Designing a minibinder for YtpR

The target is the putative tRNA-binding protein YtpR from Bacillota.

Target sequence: MLTEAFLQKIKELFQQNGLQDALDIDLTSKFAVGYVQSKDPHENADKLSVCQVDVGSETLQIVCGAPNVEAGQKVVVAKPGAVMPSGMKIKAAELRGVPSSGMICSAKELDLPNSPQEKGILVLDESYQTGSPFNI

Starting binder sequence: SRDRELLLRELRYIARLARRTIGSPRLRRIFLRMIRSLMRGVRRGASDRELMRIARGYVARFVRAVAEIRANQ

Co-folded model of the target and the binder:
Amino acid sequence: MLTEAFLQKIKELFQQNGLQDALDIDLTSKFAVGYVQSKDPHENADKLSVCQVDVGSETLQIVCGAPNVEAGQKVVVAKPGAVMPSGMKIKAAELRGVPSSGMICSAKELDLPNSPQEKGILVLDESYQTGSPFNI
Amino acid sequence: SRDRELLLRELRYIARLARRTIGSPRLRRIFLRMIRSLMRGVRRGASDRELMRIARGYVARFVRAVAEIRANQ
């Protein structure tokens, strides 16, 4: 059984019974494996980059200040609506006048145990599939 | 198995999310009971059909609770 297919069936069950608004909960994962398609300098901030990040079902524009972000990387994306281990809720926002729809995560922000990751965002190996849920 | 472990992790995440986001204490309690029942089913190797039967068994409770909440608004 695919986990995502089962959760979609539960979501449909709620919708069929008029429950989707009363429960106000999204059963889909808000953390995904992303692929950085492009990285461009932020026009208004020297140390920020504007990234286009493929998360399988869509491409998200994400402003990132990590020194190690580069096009071609597999990364962990917290989509708008994600709740970080710290308790912070990720929102669509503007950063120095540029829209950002999510966050590219560091290992520290994901609270991953025994992570020897260097500073900056977590870079996943190529075996991770773009668009797959990343469960914390 | 890996599929069961993944589903259990997702159900635990969803339970955490429900505690923070479902505003009605009554609806939150019903939802968390459903999640716990699904997790027990997954641990004992329940089929997709049985897991969906568990979820469907909670629908009447949700519908009654929503109707009562709306009647009191």

All structures and binding effects described here are computed predictions, not measurements.

The first step changes the binder's A to M at position 18 and M to Y at position 52. A18 grazes target I25, while M52 rests on target F6, K9 and I10. Is predicted binding increased, decreased or unchanged? Greatly decreased, so the starting sequence remains the working design. No reliable pose emerges. Either larger side chain might crowd the interface.

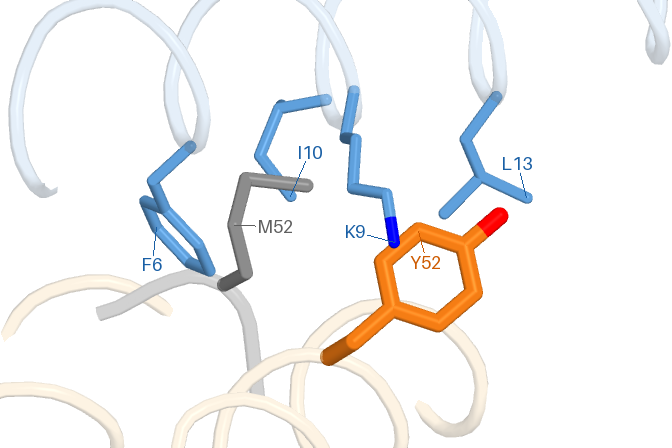
M to Y at position 52 beside target F6, K9, I10 and L13, with the old side chain gray, the new one orange and target residues blue. The close-ups each come from a single predicted structure, whose polar contacts are dashed; the text counts only contacts that most of the models share.

Is the binder predicted to bind better with E to Y at position 10 and L to I at position 17? In helix 1, E10 touches target T3, L7 and N135, and L17 touches target I25 and V83. No, about the same, and neither is kept. Both new residues retain the old partners, which may explain the similar result.

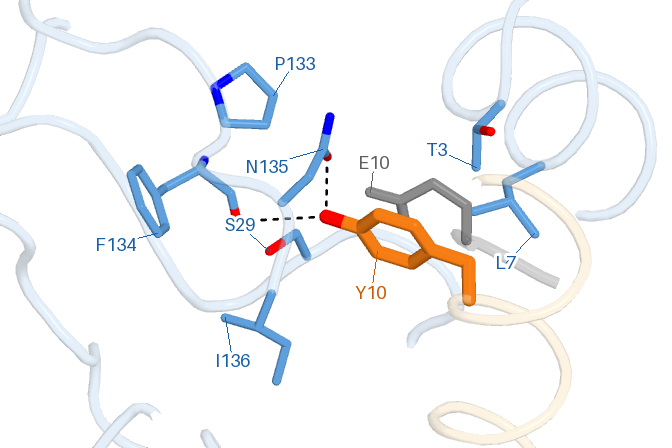
E to Y at position 10, near target T3, L7 and N135.

Binder L6 brushes target T3 and N135, and F62 in helix 3 lies against target F14, L19 and L23. Do L to F at position 6 and F to Y at position 62 leave predicted binding intact? No, they severely impair it and are discarded. The complex cannot be modelled with confidence. One possible cause is the tyrosine hydroxyl entering a nonpolar patch.

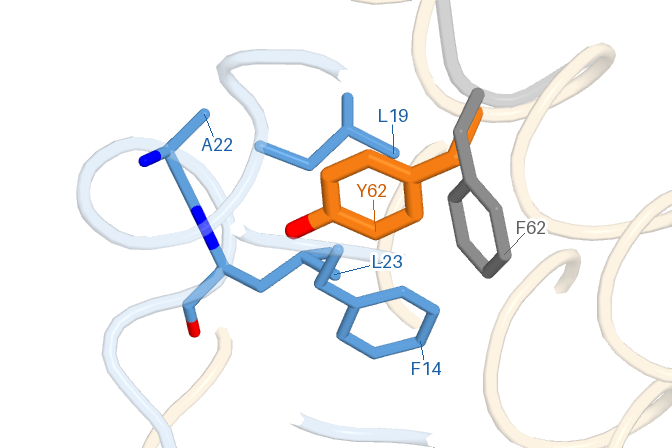
F to Y at position 62, laid onto the earlier design's pose, with target F14, L19 and L23.

Do E to R at position 10, beside target T3, L7 and N135, and F to L at position 62, on target F14, L19 and L23, disrupt the modelled association? No, they promote it, and this becomes the working design. R10 forms a salt bridge with target E4, hydrogen-bonds to the backbone of target L27 and T28, and packs on target T3, L7 and S29. L62 keeps target L19 and L23. Reversing the charge near E4 plausibly helps, though the leucine may contribute too.

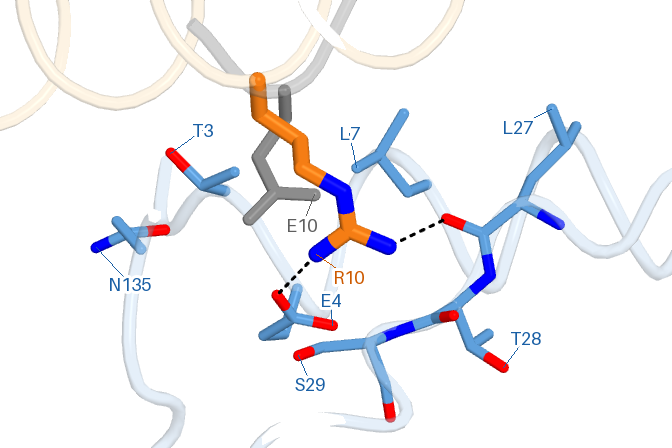
E to R at position 10, with target T3, E4, L7, L27, T28 and S29.

Binder L6 now rests on target N135, while L38 in helix 2 scarcely reaches target F6 and I10. How do L to F at position 6 and L to F at position 38 affect predicted binding? It increases, and both are carried forward. Binder F6 adds a backbone hydrogen bond to N135, and F38 settles against target F6 and I10, probably filling space that leucine leaves open. This also points to Y62 as the likelier problem in the third step.

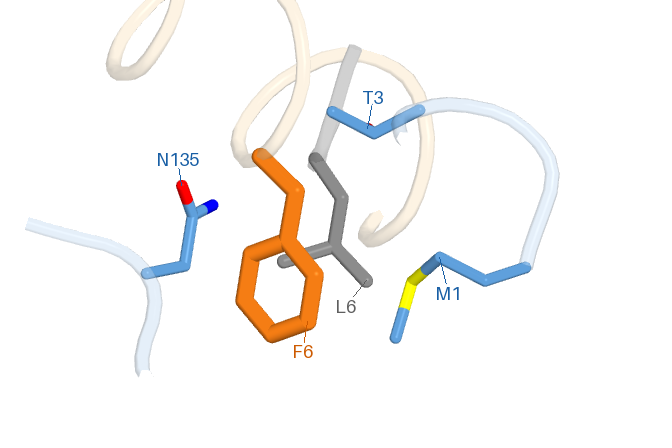
L to F at position 6, near target M1, T3 and N135.

Do R to Y at position 9 and R to E at position 16 give better predicted binding? Binder R9 lies on target P113 and I136, and R16 skims target P85. No, worse, and both are dropped. Y9 shifts to target P85 and L110, E16 finds no steady partner, and binder F6 loses its hydrogen bond. Removing positive charge near the acidic target D111 may be unfavorable.

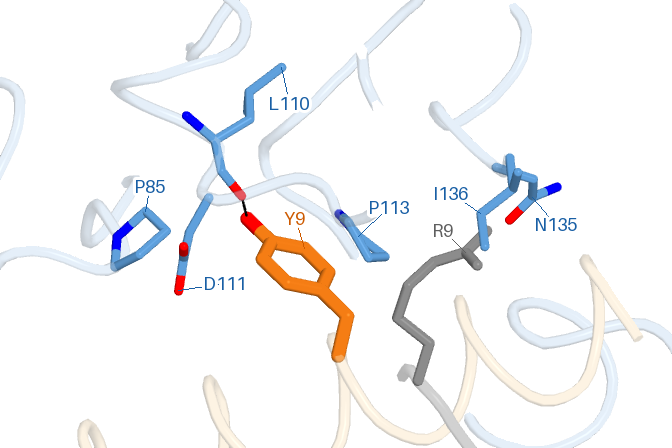
R to Y at position 9, among target P85, L110, P113 and I136.

Binder F31 in helix 2 meets target F14 and I25, and L51 in helix 3 meets target F6. Does predicted binding survive F to Y at position 31 and L to F at position 51 intact? No, it is badly impaired, and the working design stands. Y31 adds target L23 and F51 adds target M1 and L2, but binder F6 and L7 lose their backbone hydrogen bonds to the target. The added bulk may unseat helix 1, or the hydroxyl may suit its oily surroundings poorly.

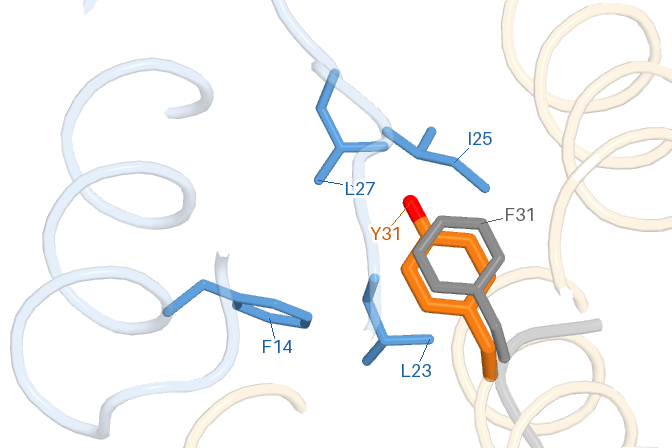
F to Y at position 31, facing target F14, L23, I25 and L27.

Do R to L at position 10 and F to Y at position 38 disrupt the predicted association? R10 bonds to target E4 and the L27 backbone, while F38 covers target F6 and I10. Yes, so neither is retained. L10 keeps only target T3 and L7, and Y38 loses I10. Leucine cannot make arginine's polar bonds, a likely part of the cost.

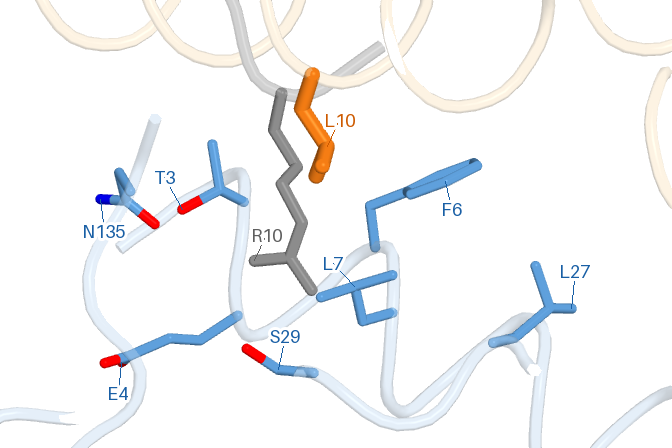
R to L at position 10, with target T3, E4, L7, L27 and S29.

Binder R20 touches target G87, and F31 touches target F14 and I25. Does predicted binding rise, fall or hold with R to K at position 20 and F to W at position 31? It falls, and the pair is set aside. K20 gains a hydrogen bond to the target S86 backbone, and W31 also reaches target L23 and L27. These gains do not explain the decline, although tryptophan may be too bulky here.

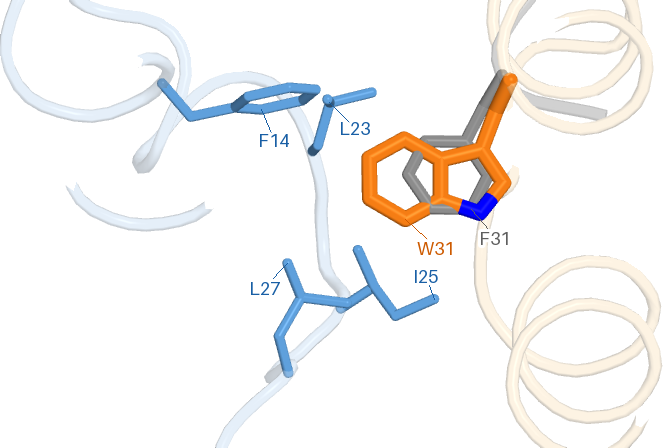
F to W at position 31, beside target F14, L23, I25 and L27.

Is binding predicted to be better with R to L at position 20, next to target G87, and F to L at position 31, against target F14 and I25? No, about the same, and the working design stays. Both leucines preserve those contacts, suggesting that position 31 can do without a ring and position 20 without a charge.

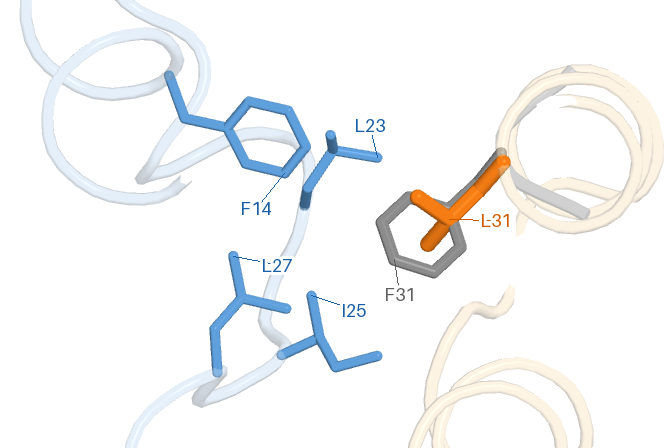
F to L at position 31, with target F14, L23, I25 and L27.

Binder L7 packs on target T3 and F6 and makes a backbone hydrogen bond to T3, while R10 bonds to target E4 and L27. Do L to R at position 7 and R to S at position 10 leave modelled binding intact? No, they impair it and are not kept. R7 touches only target M1, and S10 just brushes target L2 and I136. Helix 1 seems to lose both nonpolar packing and polar anchoring.

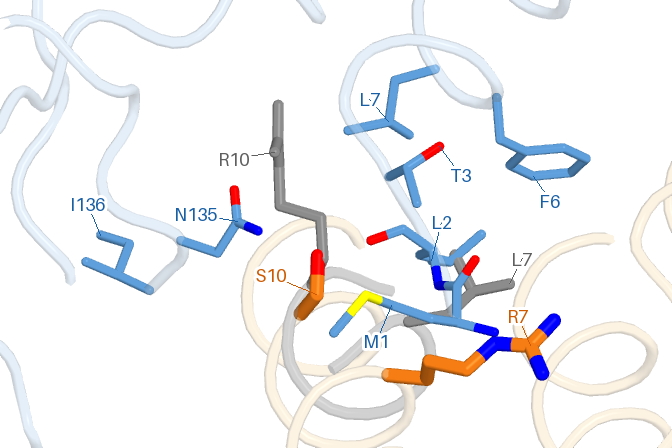
L to R at position 7 and R to S at position 10, near target M1, T3, F6 and L7.

Do F to L at position 6 and L to K at position 62 disrupt the computed association? Binder F6 contacts target N135, and L62 contacts target L19 and L23. Yes, severely, and both are rejected. No dependable pose is found. Since earlier designs dock with L6, the stronger suspect is lysine's charge among the target's leucines.

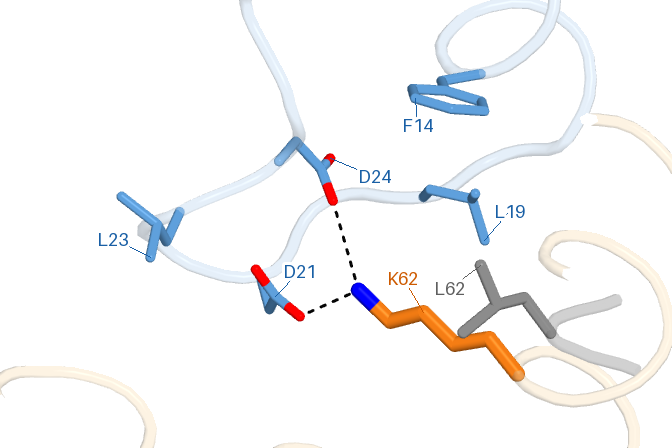
L to K at position 62, with target F14, L19 and L23.

The next step pairs F to L at position 6, on target N135, with L to A at position 51, on target F6. Is predicted binding increased, decreased or unchanged? Decreased, so neither is adopted. L6 loses the hydrogen bond and only grazes N135. A51 touches target L2 and F6, but binder L7 loses its hold on target T3 and F6. The smaller side chains may let this end of the interface shift.

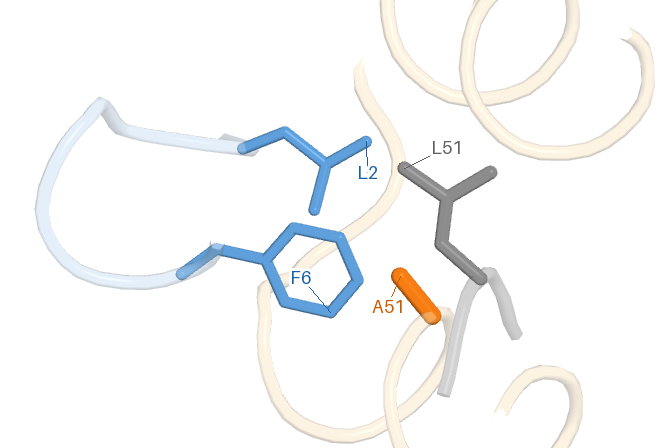
L to A at position 51, beside target L2 and F6.

Binder R10 links to target E4 and L27, and M34 in helix 2 leans on target F14. Is predicted binding better with R to F at position 10 and M to L at position 34? No, far worse, and the working design is unchanged. There is no trustworthy pose. Phenylalanine cannot form the salt bridge, but tyrosine was tolerated here earlier, so the branched L34 may share responsibility.

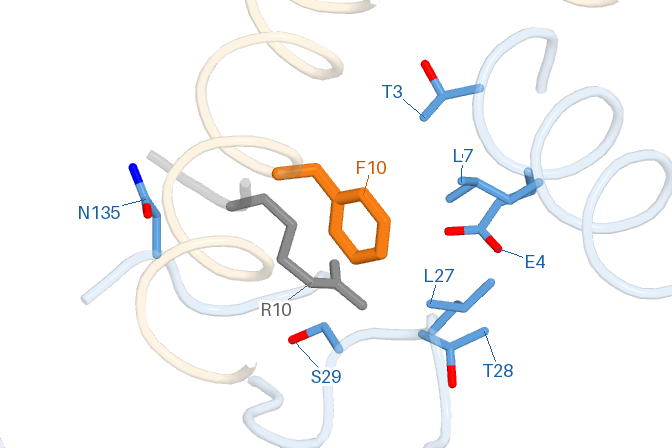
R to F at position 10, with target T3, E4, L7 and L27.

Do R to K at position 16, which lightly touches target P85, and R to H at position 20, on target G87, leave predicted binding intact? Yes, and they improve it, giving a new working design. K16 forms a salt bridge with target D111, H20 stays on G87, and binder T21 hydrogen-bonds to the target D24 backbone. These bonds may help, though each has also appeared without an overall gain, the bridge through R16.

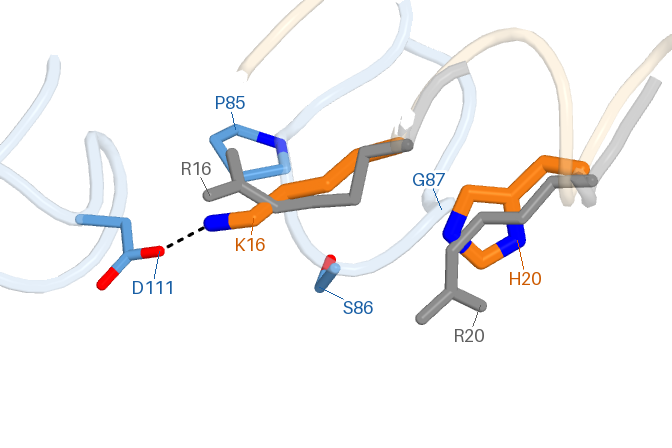
R to K at position 16 and R to H at position 20, near target P85, S86, G87 and D111.

Binder L17 sits on target I25 and V83, and D48 in helix 3 on target M1. Do L to I at position 17 and D to E at position 48 disrupt the predicted association? No, they promote it, and both are kept. I17 retains its partners, while E48 packs on target K9 and forms a salt bridge with it. Glutamate's longer reach is the likelier benefit, since I17 brought no gain when paired with Y10.

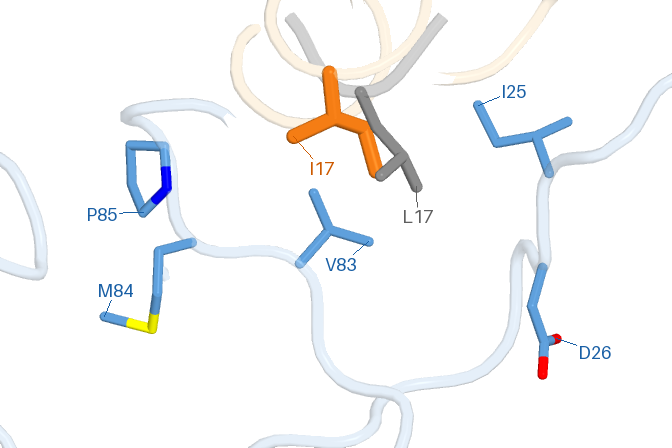
L to I at position 17, with target I25, V83 and P85.

This design is the best overall, predicted to bind far better than the start, with a confidently modelled interface. It carries the replacements F6, R10, K16, I17, H20, F38, E48 and L62.

Final binder sequence: SRDREFLLRRLRYIAKIARHTIGSPRLRRIFLRMIRSFMRGVRRGASERELMRIARGYVARLVRAVAEIRANQ

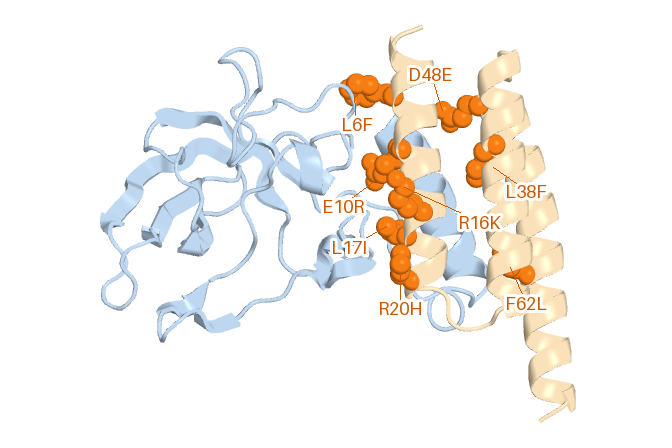
The final complex, with the target pale blue, the binder pale orange and side chains that differ from the start as orange spheres.

The predictions favor nonpolar side chains against the target's hydrophobic surface. Binder L7, F38, L51 and M52 gather around target F6, while binder F31, M34, V59 and L62 surround target F14. Leucine or isoleucine at position 17 covers target I25 and V83, and phenylalanine at position 6 meets target N135. Around this core, the models favor complementary charges: arginine at position 10 for target E4, lysine at 16 for target D111, and glutamate at 48 for target K9. Position 20 appears more permissive.

The predictions argue against tyrosine or lysine at position 62, side chains larger than phenylalanine at 31, tyrosine at 38 or 52, and giving up the arginine at 10. Because every replacement came with a partner, these preferences remain inferences from pairs.